# Nanobody mutations against a Fibrobacteraceae DUF2334 domain-containing protein

Target, a DUF2334 domain-containing protein from Fibrobacteraceae: MEQNKDILDIQAAEANQHKKKKFILCYHSFSATNFKRARTQIRKLADAAGAPISIAVVPSIGAVPESEADEFREELEKFVQEGYEIMLHGARHRADLFIKRSLQGKFALWISNNEAEFAGLNERLTQTLLKRSLALWNAHGTEKPSGFIPPIWFGNKYLKNLALDIFDYYEDYHGIYQKTESGIKKTKSRPLSFSIYPPAMLGIVQTYACLRMLLPGGTHRLVFHDKDFRTIGEKRILNMVRYVSTMREKIMYRDL

Starting nanobody, numbered sequentially: EVQLVESGGGLVQAGGSLRLSCAASGFTLSEYISYWYRQAPGKEREWVAAIIRDGVTFYADSVKGRFTISRDNSKNTVYLQMNSLKPEDTAVYYCNVVLELAGGRNLRYWGQGTQVTVSS

In silico complex, binder last:
Amino acid sequence: MEQNKDILDIQAAEANQHKKKKFILCYHSFSATNFKRARTQIRKLADAAGAPISIAVVPSIGAVPESEADEFREELEKFVQEGYEIMLHGARHRADLFIKRSLQGKFALWISNNEAEFAGLNERLTQTLLKRSLALWNAHGTEKPSGFIPPIWFGNKYLKNLALDIFDYYEDYHGIYQKTESGIKKTKSRPLSFSIYPPAMLGIVQTYACLRMLLPGGTHRLVFHDKDFRTIGEKRILNMVRYVSTMREKIMYRDL
Amino acid sequence: EVQLVESGGGLVQAGGSLRLSCAASGFTLSEYISYWYRQAPGKEREWVAAIIRDGVTFYADSVKGRFTISRDNSKNTVYLQMNSLKPEDTAVYYCNVVLELAGGRNLRYWGQGTQVTVSS
Repeated sequence: MEQNKDILDIQAAEANQHKKKKFILCYHSFSATNFKRARTQIRKLADAAGAPISIAVVPSIGAVPESEADEFREELEKFVQEGYEIMLHGARHRADLFIKRSLQGKFALWISNNEAEFAGLNERLTQTLLKRSLALWNAHGTEKPSGFIPPIWFGNKYLKNLALDIFDYYEDYHGIYQKTESGIKKTKSRPLSFSIYPPAMLGIVQTYACLRMLLPGGTHRLVFHDKDFRTIGEKRILNMVRYVSTMREKIMYRDL
Repeated sequence: EVQLVESGGGLVQAGGSLRLSCAASGFTLSEYISYWYRQAPGKEREWVAAIIRDGVTFYADSVKGRFTISRDNSKNTVYLQMNSLKPEDTAVYYCNVVLELAGGRNLRYWGQGTQVTVSS
């Protein structure tokens, strides 16, 4: 088909409608233990969206061999060079010091391996965990992440402010937060994530997610994990991303 | 102490109704996704219904139109209203809550279950 004035007019009208409807595409829990699968998945997501995406990176190396840790760091540096947006995704820590008195602390005692939970921490412990997360990150020799994403999207009353003293962005289940000269700006947004649903629900939930993307206004967060590529399947994930990209402009946290 | 306590099970004739309750203590139920599952003797536990954080509900095909999940945040309780019960609905019904964690891992908590028996 020849390009002409009518095609350009249609494209301009679609661009105007898309300016108000946005989404962030984020791959969560890129880590030294999954990076060989995750790097391919991330690049396929970016291809489906037509641009680099945001990556929430677990900074801890864990017990992986040194050669794999080096390869992980190299892959992370390649993503940065390729224009991917990097977010710090919690930290691994022992939760054996969590107190039993808080509801969030009691849920932390339920977690096998006592993964890093910010729930129930006082201000000093919250700051210590953030500093540890950043220190683990800095050992990779890569530029500081743009933002912080707590592991459960639920922080505590100290975490948002402490994180925004270090990072440009912080997010929780309810929104994305940025420090400005006049205070903290909140962009209302709820994540669409699939890892918590039983297999029997995945078809219905995918349909629901796509329908939510049709609704006017807002900035939605579309979130995928390594597990989703096995439970939902790669083809369906990529088709969903292509479809959502026709309805909403894919942005990064830095575009807010 | 974190607890999920199901109640409202029992014996009912086919075509009858029951309302199951799952009372949560030790955490705020509305901040999590709540599920009902069931397990018939000799079968795998199967998903029945879900209510997500924004209140949207989902149902397995086998119960759609007959069962209704709801949540009362003031009582920290999730319900399963079961109408037009069939003998095939006979099972132990479990309440389950889920919170998404990093790495695709989930925090899951299960109740002890309540027996529902539907007679012909």

All structures and binding outcomes here were computed, not measured.

## V98→K and G104→P

Note on this CDR3 pair: predicted binding fell sharply. V98 had rested against the target's I196, while G104 grazed its S195, H225 and K227. The variant could not be placed reliably, so neither mutation could be singled out. The starting nanobody remained the working design.

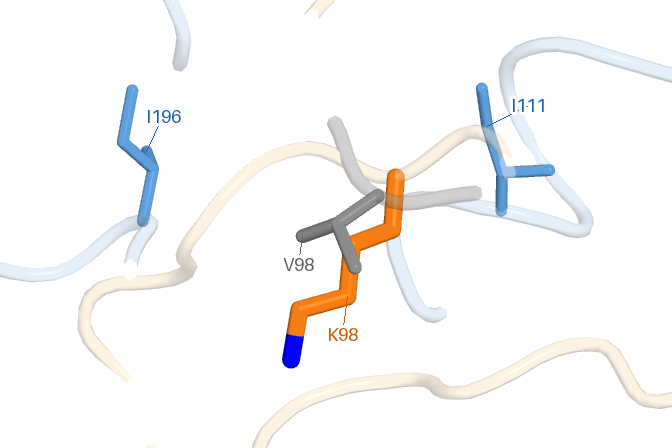
V98→K near the target's I111 and I196, with the old side chain gray, the new one orange and target residues blue. Dashes in these pictures mark polar contacts in a single prediction; the description keeps to bonds found in a majority of the models.

## R53→Y and R105→Y

Think of these mutations as roughly neutral for predicted binding. In CDR2, R53 had lain against the target's F154 and Y173. In a shifted pose, Y53 kept Y173 and exchanged F154 for I196. CDR3's R105 had no consistent partner, and Y105 only brushed the target's R92. Apparently similar contacts were traded, and neither mutation was kept.

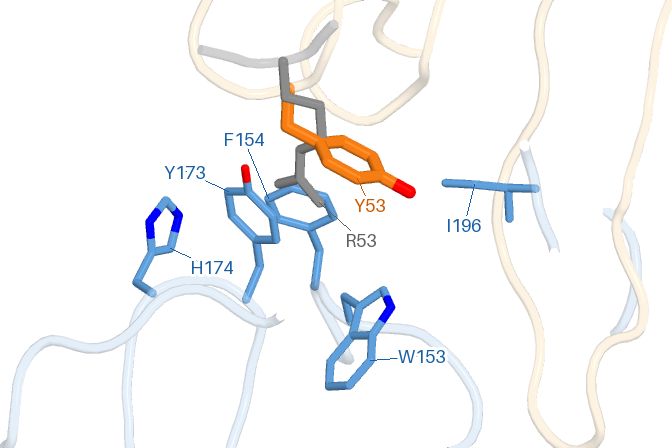
R53→Y with the target's W153, F154, Y173, H174 and I196.

## F58→I

Versus the working design, F58→I was predicted to bind far worse. This CDR2 ring had covered the target's helical residues M201, I204 and Y208. Isoleucine gave no dependable pose. It is hydrophobic too, but probably lacked the reach and flat face to span that patch. F58 stayed.

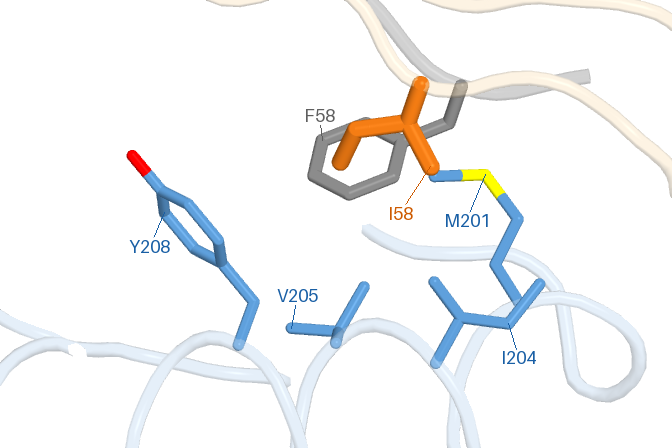
F58→I beside the target's M201, I204, V205 and Y208.

## I52→Y and Y109→V

Note on this combination: modelled binding dropped steeply. CDR2's I52 had leaned on the target's Y197, and CDR3's Y109 on its W110. Crowding at 52 or the lost ring at 109 might have mattered, but without a trustworthy pose the cause stayed open. Both were discarded.

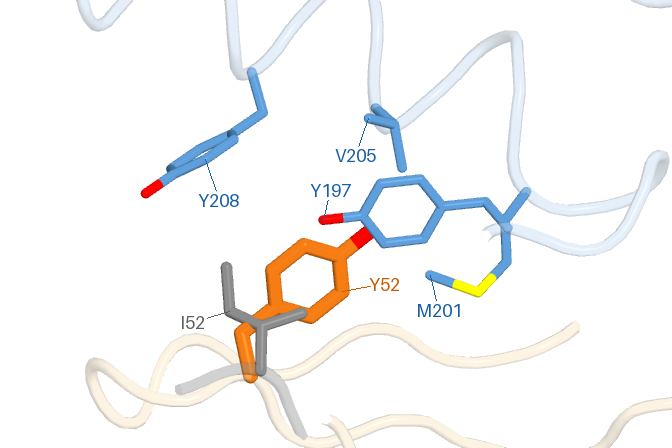
I52→Y overlaid on the earlier pose, near the target's Y197, M201, V205 and Y208.

## E31→Y and E100→Y

Think of this pair as a major downgrade to predicted binding. CDR1's E31 had only skimmed the target's F154. CDR3's E100 had hydrogen-bonded to the target's S193 and S195 while touching W153 and I196. No convincing pose emerged. Replacing a carboxylate suited to those serines with a bulky ring was the likelier problem, though it was not isolated. Neither mutation was kept.

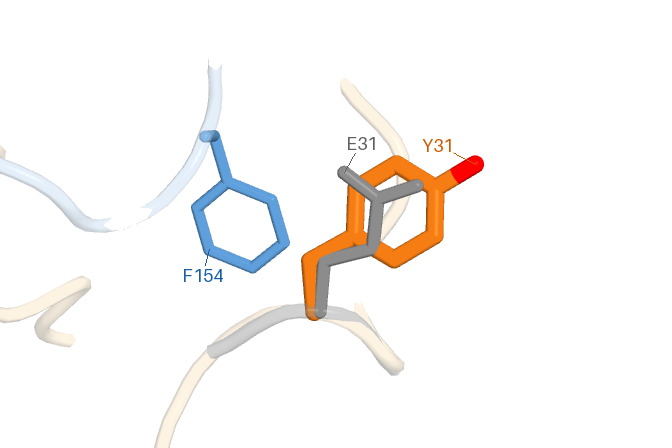
E31→Y overlaid on the earlier pose, beside the target's F154.

## R108→K and Y109→F

Versus the working design, this variant was predicted to bind better. In CDR3, R108 had lightly touched the target's W110 and I196, and Y109 had rested on W110. Neither replacement held a lasting contact, but the pose shifted and the binder's L101 reached the target's E115. The benefit may therefore have been indirect. This became the working design.

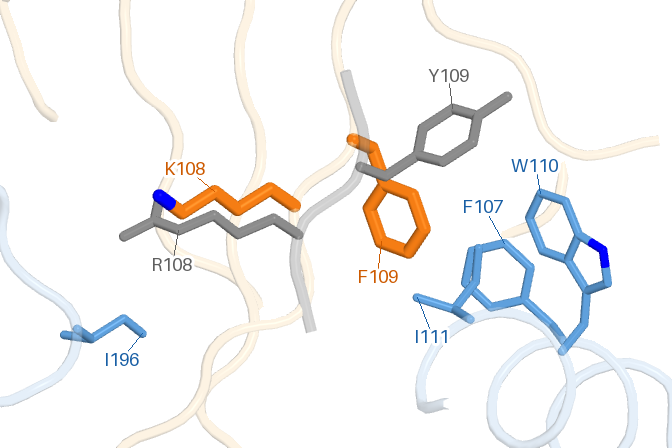
Y109→F and R108→K with the target's F107, W110, I111 and I196.

## I52→Q and G104→Y

Note on these mutations: computed binding went down. I52 had been touching the target's Y197 and Y208. Q52 hydrogen-bonded to Y173 and Y197 but left Y208. Y104 met the target's P198 and P199, giving up glycine's backbone hydrogen bond to K227.

The pose moved, bringing CDR1 against the target's F107 and A108, while the binder's I33, W47 and E100 lost their respective contacts with Y197, P198 and S193. Those losses seemingly outweighed the gains, and the pair was dropped.

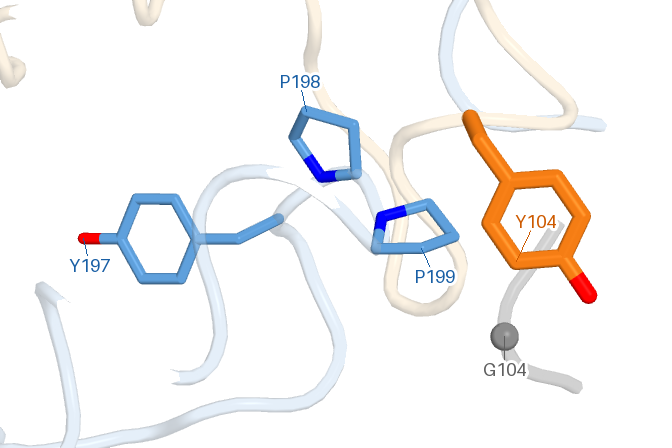
G104→Y near the target's Y197, P198 and P199, with the old binder overlaid on the new pose.

## E100→D and G103→Y

Think of this CDR3 variant as a large step down in expected binding. The shorter D100 still reached the target's S195 and I196 but lost the hydrogen bond to S193. Y103 lay against the target's S29, V58 and H93, without glycine's backbone hydrogen bond to S29. Either lost bond could have contributed, and both original residues stayed.

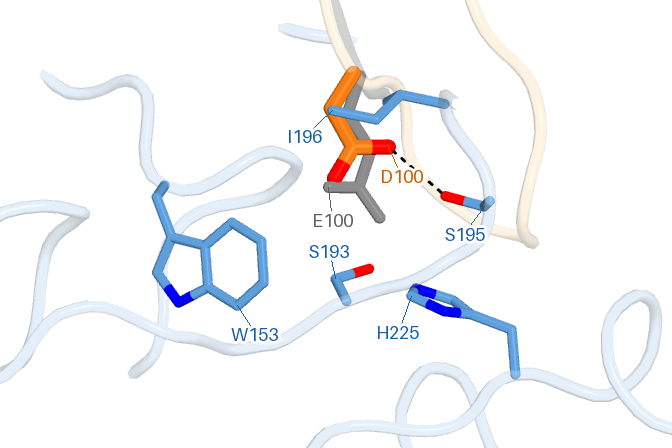
E100→D among the target's W153, S193, S195, I196 and H225.

## L107→V

Versus the working design, L107→V was modelled as binding much worse. This CDR3 leucine had no stable partner at that stage, whereas valine touched the target's I111. The binder's F27 and Y32 also gained contacts with the target's F107, and Y32 with F154. The contacts did not explain the decline. Leucine was retained.

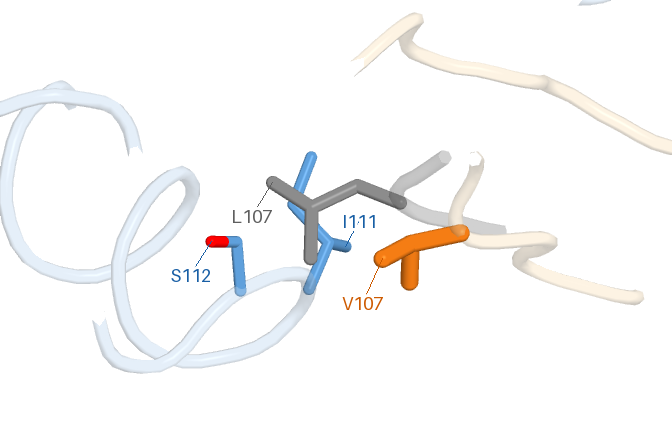
L107→V beside the target's I111 and S112.

## Y32→F and Y35→F

Note on this CDR1 pair: predicted binding went up. Position 32 had no regular target contact before or after. Y35 had hydrogen-bonded to the backbone of the target's I196 and touched P198 and M201. F35 gave up that bond, kept both neighbours and added Y197. The binder's Y37 also reached P198, while E100 lost contact with I196.

A nonpolar ring plausibly suited this hydrophobic stretch, although neither mutation was tested alone. Both entered the working design.

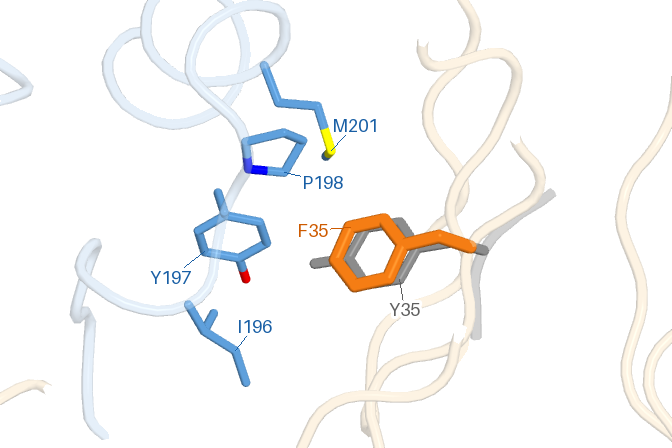
Y35→F with the target's I196, Y197, P198 and M201.

## L99→S and G104→A

Think of these CDR3 mutations as a severe setback for predicted binding. L99 had brushed the target's I152 and I196, and G104 its S29, S195, H225 and K227. In a shifted pose, S99 grazed I111 and I196, and A104 grazed I111 and S112.

The binder's E100 swapped its hydrogen bond from S195 to Y173, and L101 met F154. Meanwhile, I52 left Y197 and D54 lost a salt bridge to the target's R190. The damage probably came from this wider rearrangement, and neither mutation was kept.

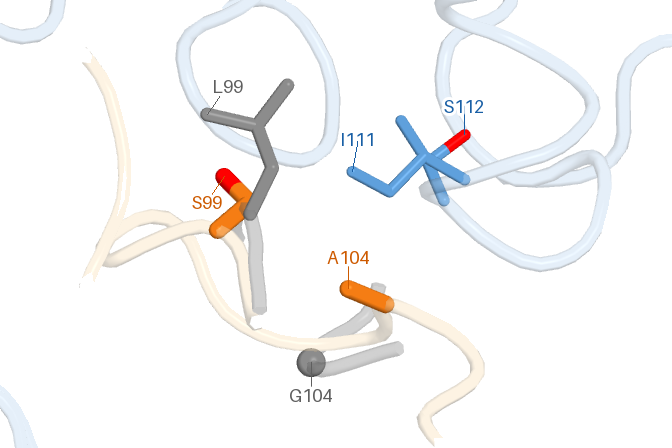
G104→A and L99→S near the target's I111 and S112, with the old binder overlaid on the new pose.

## I52→M

Versus the working design, I52→M was expected to bind far worse. Methionine kept the target's Y197 but lost Y208. As the pose shifted, the binder's E100 regained I196, but D54 lost its salt bridge to R190 and N106 its hydrogen bond to the S195 backbone. Isoleucine's compact, branched shape may have seated CDR2 better, consistent with the tyrosine and glutamine variants. I52 stayed.

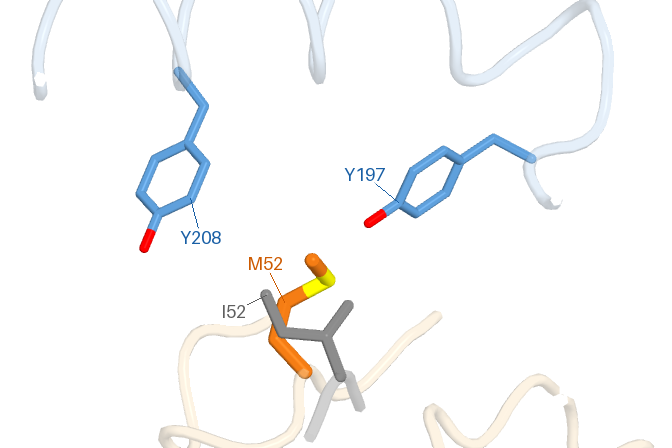
I52→M beside the target's Y197 and Y208.

## I33→A and G104→P

Note on this pairing: predicted binding stayed about level. CDR1's I33 had sat against the target's I196 and Y197, whereas alanine only grazed I196. P104 made glancing contact with the target's E115 and K227.

The pose shifted, and the binder's E100 and G103 lost their hydrogen bonds to S195 and S29. In possible compensation, A102's backbone bonded to H225, E100 touched I196 and L107 met S112. The working design was unchanged.

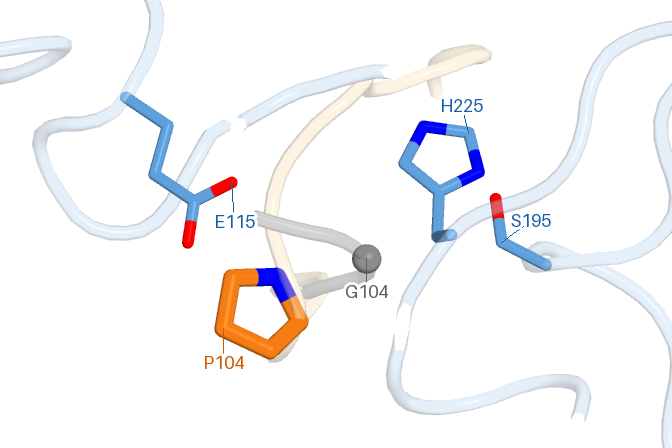
G104→P with the target's E115, S195 and H225.

## V98→K

Think of V98→K alone as an upgrade to predicted binding. Like valine, lysine lay against the target's I196, presumably through its hydrocarbon stem, so the contacts did not explain the gain. It was kept. Its earlier poor showing alongside G104→P may have reflected that combination or the different surrounding sequence.

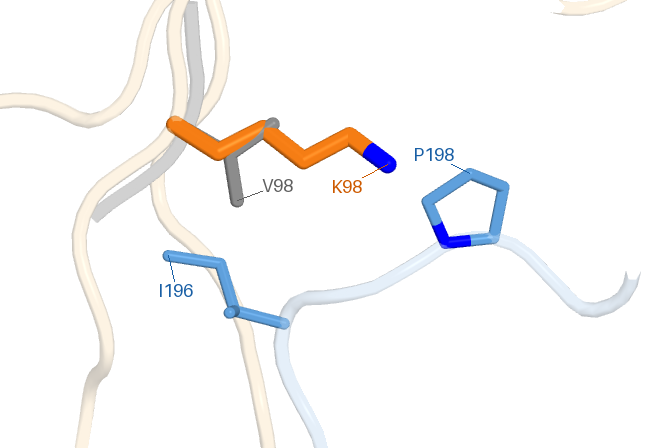
V98→K beside the target's I196 and P198.

## The resulting design

The best design carried Y32→F, Y35→F, V98→K, R108→K and Y109→F. It was predicted to bind far better than the start, with a confidently modelled interface.

Final sequence: EVQLVESGGGLVQAGGSLRLSCAASGFTLSEFISFWYRQAPGKEREWVAAIIRDGVTFYADSVKGRFTISRDNSKNTVYLQMNSLKPEDTAVYYCNVKLELAGGRNLKFWGQGTQVTVSS

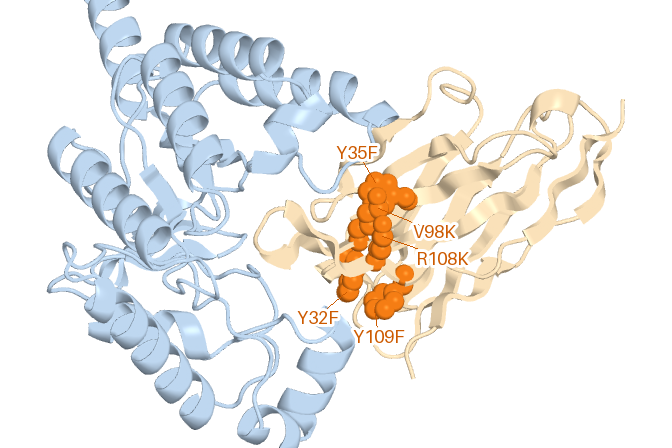
The final complex, with the target pale blue, the binder pale orange and side chains that differ from the start as orange spheres.

## What this target wants

The predictions favored hydrophobic coverage of the target's I196, Y197 and P198 and the adjoining helix through M201, I204 and Y208. On the binder, that meant aromatic rings at 35, 47 and 58 and isoleucine at 52, supported by I33, A50 and V56. Lysine suited position 98 beside I196.

In CDR3, the models favored keeping glutamate at 100 to reach the target's S193 and glycine at 103, whose backbone bonded to S29, though neither was changed alone. The binder's N106 bonded to the S195 backbone, and R105 formed a salt bridge with the target's E115, despite lying near its like-charged R94.

The clearest mutations to avoid were F58→I, I52→M and L107→V, each predicted to be very costly despite staying hydrophobic. Extra contacts alone did not signal better predicted binding, and a mutation that fared poorly in a pair could still merit testing by itself.